The starting design is a 94-residue helical minibinder whose second and third helices lie across the strands of its target, the eukaryotic small ribosomal subunit protein uS9.

Target: IIMPAKGPLQSVQVFGRKKTATAVAHCKRGNGLIKVNGRPLEMIEPATLQYKLLEPLLLLGKERFAGVDIRVRVKGGGHVAQIYAIRQAISKALVAYYQKYVDEASKKEIKDILIQYDRTLLVADPRRCESKKFGGPGARARYQKSYR

Starting design: GELSPAERRELRAAIREIERIVEAMEREVERILARGNSPAAQDRMFTALVAALRRMERIEDRMLRRGLADEEFYARLEANERRAAKAYWAADDQ

Folding the sequences together gives this model.
């Protein structure tokens, strides 16, 4: 299999979640286009929450997004949950893209900026406890009882 | 690793179950797309993706409760989530 430099395009896929809302993002090399359900990001309702959608762009600067196109599809939940799912998907998409196709230092810079502002831009609570084997054999020996 | 042989078999079985979920989702997306790529078809394909992701989440929850969700499990889970999303986006581009 040939690893083409520009086509198939460099791309990553990620998802964001909030409550029952699921947003799935496709990030590829491009020219700074961001769309949600086929519409420009600026068209997503309600307008009073549009600033939440813009947070990743405002925090990181449009320059970091200028080389990618990000498409998002979202379903489920209410309007607020969808906004949060979308913002998470956009944030994770850029971080994943930089990890795979740029470099680790740039990715770490982006990740640190996002986490410092609002950890939920990158980390949803689907795994609200730490998920690694640091607590004992096999996995965490005391996984919290499922009371969520 | 730290897992017993029986626990390791259970881990591998969960990974195979996740792989089957993604394979089934891929087949469903292919079937829908073969009948046309209308807005309704796109919605049905996305619904299939979301259902697959939720089924994988239930397996993750089970593995966490069992104490079997190690780093290998998460690596395989995340790869399969990416695989499912990739299949959806490839079909959506048709």
């Amino acid at each position: 299999i040939i690893m083409p430099a520009k086509g198939p395009l460099q791309s990553v896929q990620v998802f964001g979640r909030k409550k029952t809302a699921t947003a799935v993002a496709h990030c590829k090399r491009g020219n700074g286009l961001i769309k949600v359900n086929g519409r420009p990001l600026e068209m997503i309702e309600p307008a009073t929450l549009q600033y939440k959608l813009l947070e990743p762009l405002l925090l990181l600067g449009k320059e970091r997004f200028a080389g990618v196109d990000i498409r998002v599809r979202v379903k489920g939940g209410g309007h607020v949950a969808q906004i949060y799912a979308i913002r998470q998907a956009i944030s994770k998409a850029l971080v994943a893209y930089y990890q795979k196709y740029v470099d680790e230092a740039s990715k770490k810079e982006i990740k640190d900026i996002l986490i410092q502002y609002d950890r939920t831009l990158l980390v949803a609570d689907p795994r609200r406890c730490e998920s690694k084997k640091f607590g004992g054999p096999g996995a965490r020996a005391r996984y919290q009882k499922s009371y969520r | 690793g730290e897992l017993s042989p029986a626990e390791r078999r259970e881990l591998r079985a969960a990974i195979r179950e996740i792989e089957r979920i993604v394979e089934a989702m891929e087949r469903e997306v292919e079937r829908i797309l073969a009948r046309g790529n209308s807005p309704a078809a796109q919605d049905r394909m996305f619904t299939a993706l979301v259902a697959a992701l939720r089924r994988m989440e239930r397996i993750e929850d089970r593995m966490l409760r069992r104490g079997l969700a190690d780093e290998e499990f998460y690596a395989r889970l995340e790869a399969n989530e990416r695989r499912a999303a990739k299949a959806y986006w490839a079909a959506d581009d048709q």

The binder's Phe46, Leu49, Leu53 and Trp89 cover a patch around target Phe15 and Val24, while its Asp43, Glu57, Asp92 and Asp93 pair with nearby positive charges. All structures and binding changes here are computed, not measured. Each trial edits the baseline, the best binder so far.

## Trial 1: Asp92

Is methionine in place of Asp92 favourable or unfavourable for binding?

Prediction: Favourable. A salt bridge to target Arg71 gives way to a glancing contact with target Arg73. Binder Asp93 still pairs with Arg71, so the neighbouring charge may be dispensable. The edit joins the baseline.

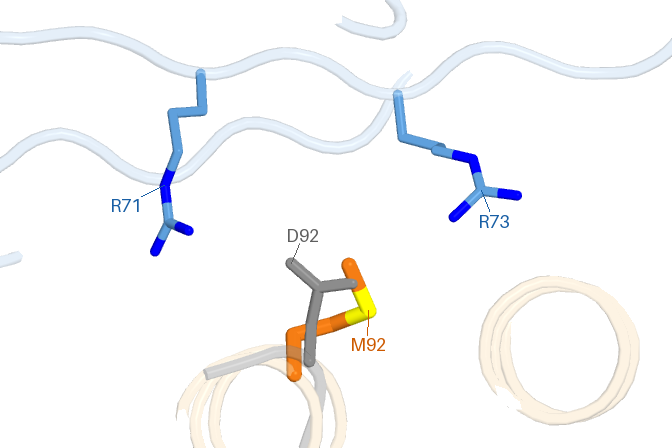
Methionine (orange) in place of Asp92 (gray), with target Arg71 and Arg73 (blue). In every panel, a dashed line is a polar contact in that particular model; a bond that most other predictions lack is treated as absent in the text.

## Trial 2: Leu53 and Tyr88

Is binding enhanced by valine in place of Leu53 and aspartate in place of Tyr88?

Prediction: No, diminished. Valine still meets target Phe15, and aspartate replaces tyrosine's hydrogen bond to target Arg73 with a salt bridge. However, the binder shifts, and its Asp43 loses Arg73. Neither edit can be blamed alone, and neither is kept.

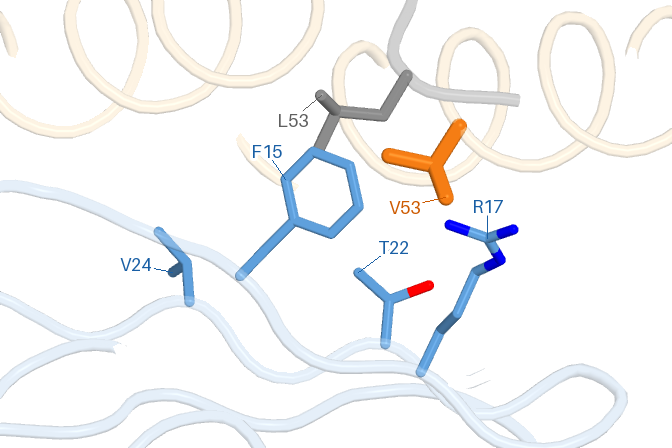
Valine in place of Leu53, with target Phe15, Arg17, Thr22 and Val24.

## Trial 3: Asp93

With glutamate in place of Asp93, does binding go down?

Prediction: Yes, it goes down. Both acids pair with target Arg71, so the local contacts do not explain the loss. Farther away, binder Leu64 leaves target Tyr143 and binder Leu3 meets target Arg140. Asp93 stays.

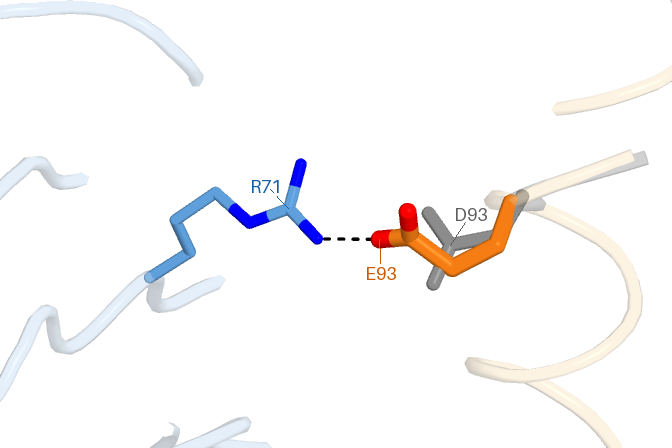
Glutamate in place of Asp93, with target Arg71.

## Trial 4: Glu57 and Tyr88

Are proline in place of Glu57 and arginine in place of Tyr88 favourable together?

Prediction: Strongly unfavourable. In the baseline, Glu57 pairs with target Arg17 and Tyr88 hydrogen-bonds to target Arg73; the variant cannot be placed reliably on the target. Proline may disrupt the second helix, and arginine may repel Arg73. Both are discarded.

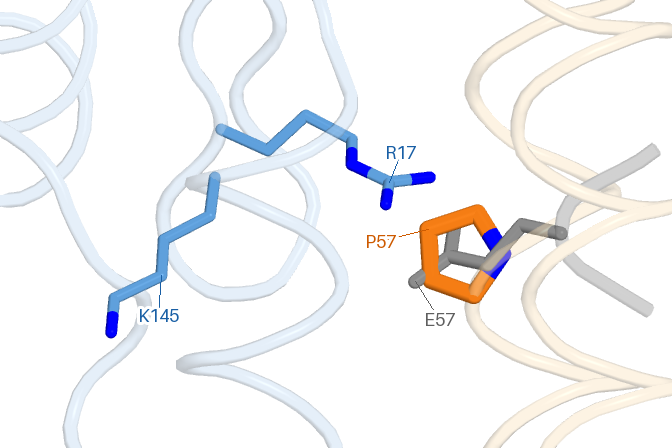
Proline in place of Glu57, with target Arg17 and Lys145.

## Trial 5: Gln42 and Glu57

Do valine in place of Gln42 and aspartate in place of Glu57 enhance binding?

Prediction: No, it is greatly diminished. Position 42 only grazes target Arg73 either way. The shorter acid keeps its salt bridge to target Arg17 but stops packing against it, and the binder shifts. These contacts leave the cause uncertain, and the baseline stands.

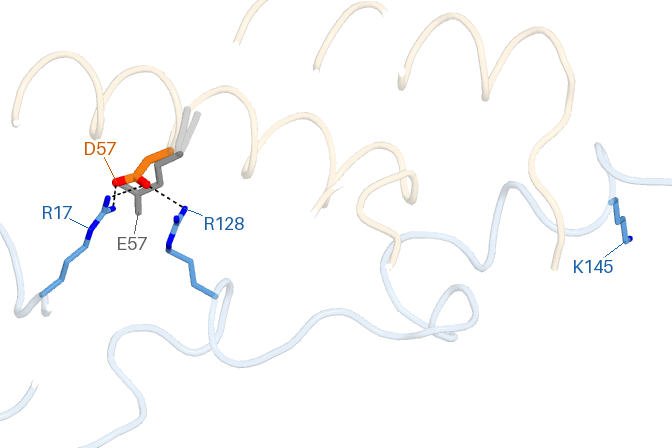
Aspartate in place of Glu57, with target Arg17, Arg128 and Lys145.

## Trial 6: Lys86

Does binding drop with arginine in place of Lys86?

Prediction: No, it stays about level. Both long, positive side chains rest against target Gln13, which probably makes them interchangeable here. The baseline is unchanged.

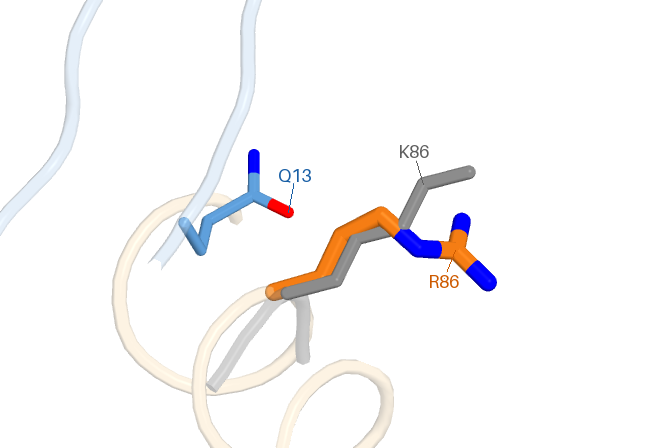
Arginine in place of Lys86, with target Gln13.

## Trial 7: Tyr88

On its own, is arginine in place of Tyr88 favourable or unfavourable?

Prediction: Strongly unfavourable. Tyrosine hydrogen-bonds to target Arg73, whereas arginine yields no dependable bound arrangement, plausibly because like charges repel. This edit could account for trial 4 even without proline. Tyr88 stays.

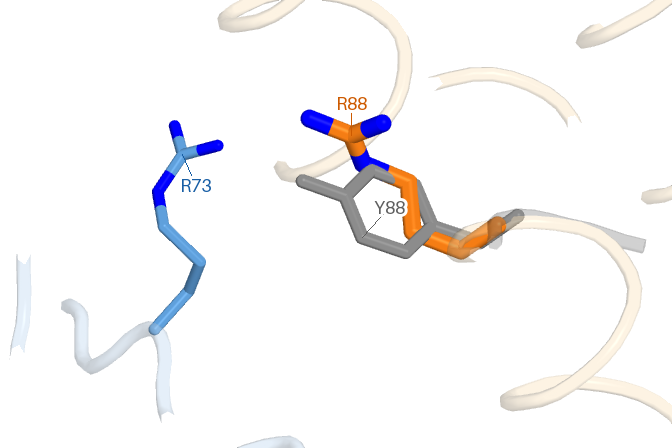
Arginine in place of Tyr88, with target Arg73.

## Trial 8: Arg82 and Lys86

Is binding enhanced by glutamine in place of both Arg82 and Lys86?

Prediction: Yes, enhanced. Arg82 hardly reaches target Gln13, but Gln82 hydrogen-bonds to its backbone. Gln86 keeps lysine's packing against Gln13 and adds a hydrogen bond. Neutral amides can both donate and accept such bonds, which may suit this polar spot on a positive surface. The edits share the credit and enter the baseline together.

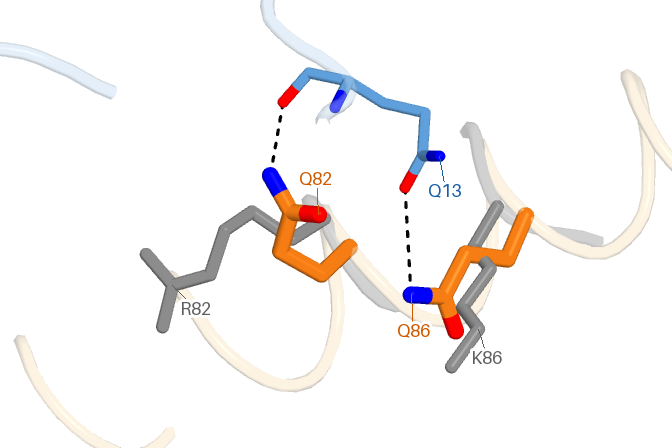
Glutamine in place of Arg82 and Lys86, with target Gln13.

## Trial 9: Glu57

With only aspartate in place of Glu57, does binding fall?

Prediction: No, it stays about level. In this baseline, glutamate packs and forms salt bridges with target Arg17 and Arg128; aspartate pairs with target Arg17 and Arg148. Keeping the charge appears sufficient. Trial 5's loss may therefore involve Val42 or the combination, although the baselines differ. Glu57 is retained.

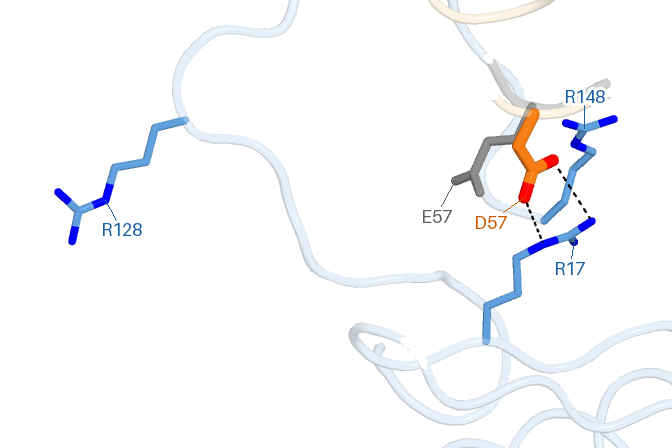
Aspartate in place of Glu57, with target Arg17, Arg128 and Arg148.

## Trial 10: Thr47 and Val50

Are isoleucine in place of Thr47 and glutamate in place of Val50 favourable or unfavourable?

Prediction: Unfavourable. Isoleucine lacks threonine's hydroxyl and loses the hydrogen bond to target Lys75. Glutamate lies against target Thr22 as valine does, but may be costly to shield from water. Binder Gln82 also loses its bond to the target backbone. Either edit could be responsible, and both are dropped.

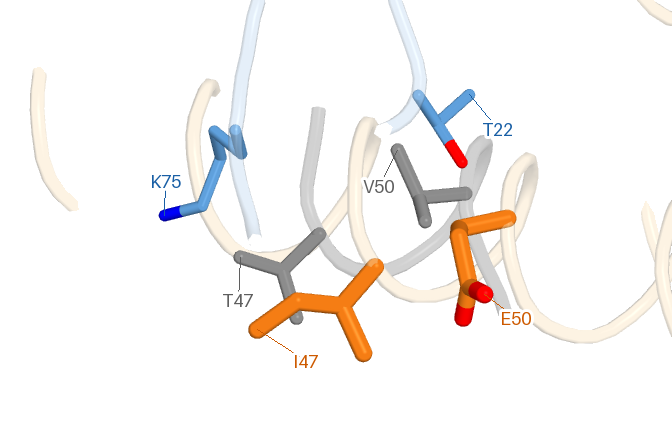
Isoleucine in place of Thr47 and glutamate in place of Val50, with target Thr22 and Lys75.

## Trial 11: Trp89

Does alanine in place of Trp89 enhance binding?

Prediction: No, it is greatly diminished. Tryptophan spreads over target Gln13, Val24, Ala25, His26 and Arg71, while alanine merely brushes Gln13 and His26. Binder Asp93 also loses its salt bridge to Arg71. A methyl group apparently cannot replace the broad ring, so Trp89 stays.

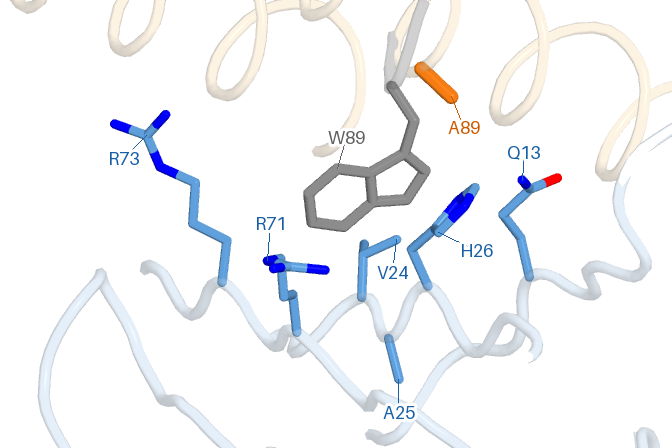
Alanine in place of Trp89, with target Gln13, Val24, Ala25, His26, Arg71 and Arg73.

## Trial 12: Glu60

Does binding go down with glutamine in place of Glu60?

Prediction: Yes, it goes down. Glutamate forms salt bridges with Lys145 and Arg148 near the target's C-terminus. Glutamine finds no lasting partner, and the binder shifts. The side chains are similar in size, so lost charge is the likely cause. Glu60 stays.

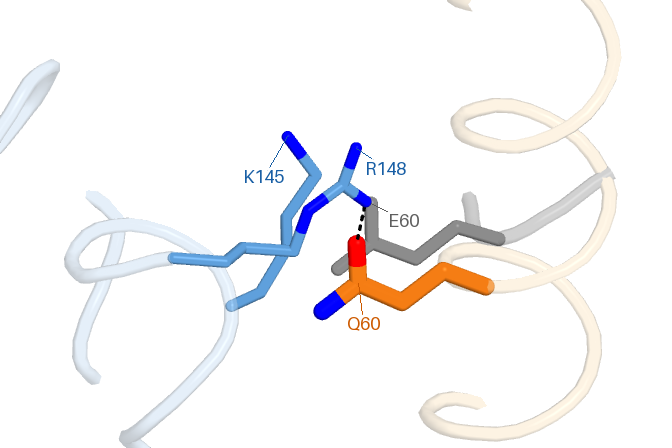
Glutamine in place of Glu60, with target Lys145 and Arg148.

## Trial 13: Tyr88

Is glutamine in place of Tyr88 favourable or unfavourable?

Prediction: Strongly unfavourable. The hydrogen bond to target Arg73 disappears with no stable contact replacing it, and binder Thr47 loses target Lys75. Acidic, basic and neutral replacements all appear in poorer variants, suggesting that tyrosine's reach and rigid ring matter. The baseline stands.

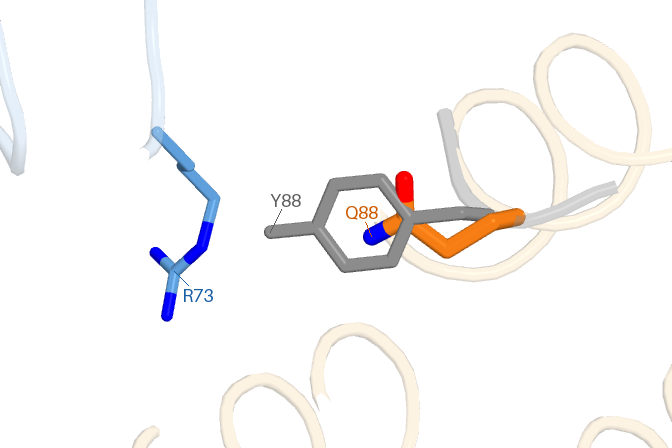
Glutamine in place of Tyr88, with target Arg73.

## Trial 14: Leu53

Is binding enhanced by asparagine in place of Leu53?

Prediction: No, essentially unaltered. Asparagine sits against target Phe15 as leucine does, and binder Leu49 and Ala85 gain contact with that ring, perhaps compensating. This tolerance hints that Asp88 is the costlier edit in trial 2. Leu53 is retained.

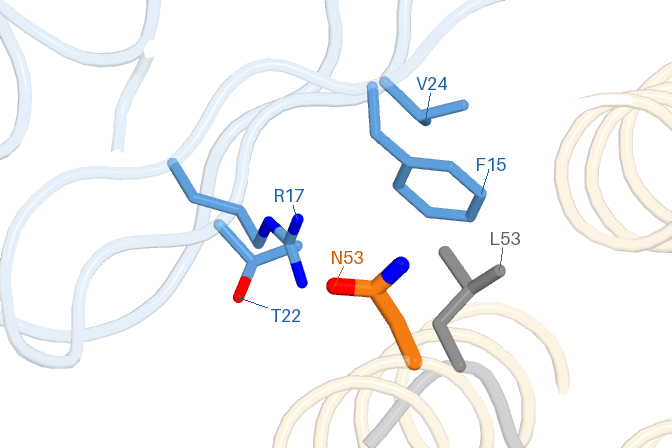
Asparagine in place of Leu53, with target Phe15, Arg17, Thr22 and Val24.

## Trial 15: Ala85

With leucine in place of Ala85, does binding drop?

Prediction: No, it goes up instead. Alanine contacts only target Gln13, while leucine also reaches Val14, Phe15 and Val24, probably filling spare room over this nonpolar patch. Binder Glu57 and Asp61 also gain salt bridges to target Lys145. The edit is carried forward.

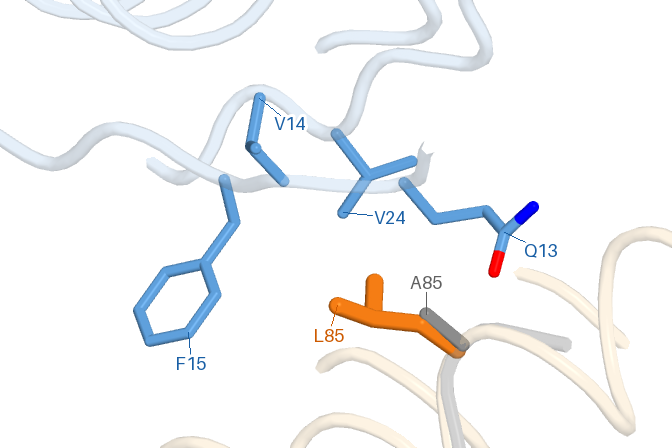
Leucine in place of Ala85, with target Gln13, Val14, Phe15 and Val24.

## What the predictions favour

The best design carries Gln82, Leu85, Gln86 and Met92. Its interface is modelled with confidence, and its predicted binding is far better than the starting design's.

Final design: GELSPAERRELRAAIREIERIVEAMEREVERILARGNSPAAQDRMFTALVAALRRMERIEDRMLRRGLADEEFYARLEANEQRALQAYWAAMDQ

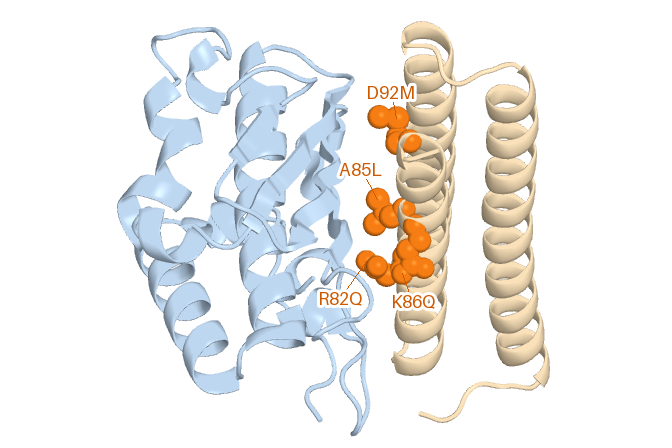
The final complex, with the target pale blue, the binder pale orange and side chains that differ from the start as orange spheres.

The predictions favour a binder that covers the target's strands with large side chains: a broad aromatic ring at 89, leucine at 85, and tyrosine at 88 reaching target Arg73. Binder Phe46 and Leu49 share this surface but are untested, while position 53 tolerates asparagine.

Around that core, they favour neutral amides at binder positions 82 and 86, facing target Gln13, and acids facing the target's positive charges: glutamate at 60, aspartate at 93 and apparently either at 57. Not every salt bridge earns its place, since methionine is preferred at 92.

They argue against shrinking Trp89, replacing Tyr88, neutralising Glu60 or lengthening Asp93, and against pairing Ile47 with Glu50 or Val42 with Asp57.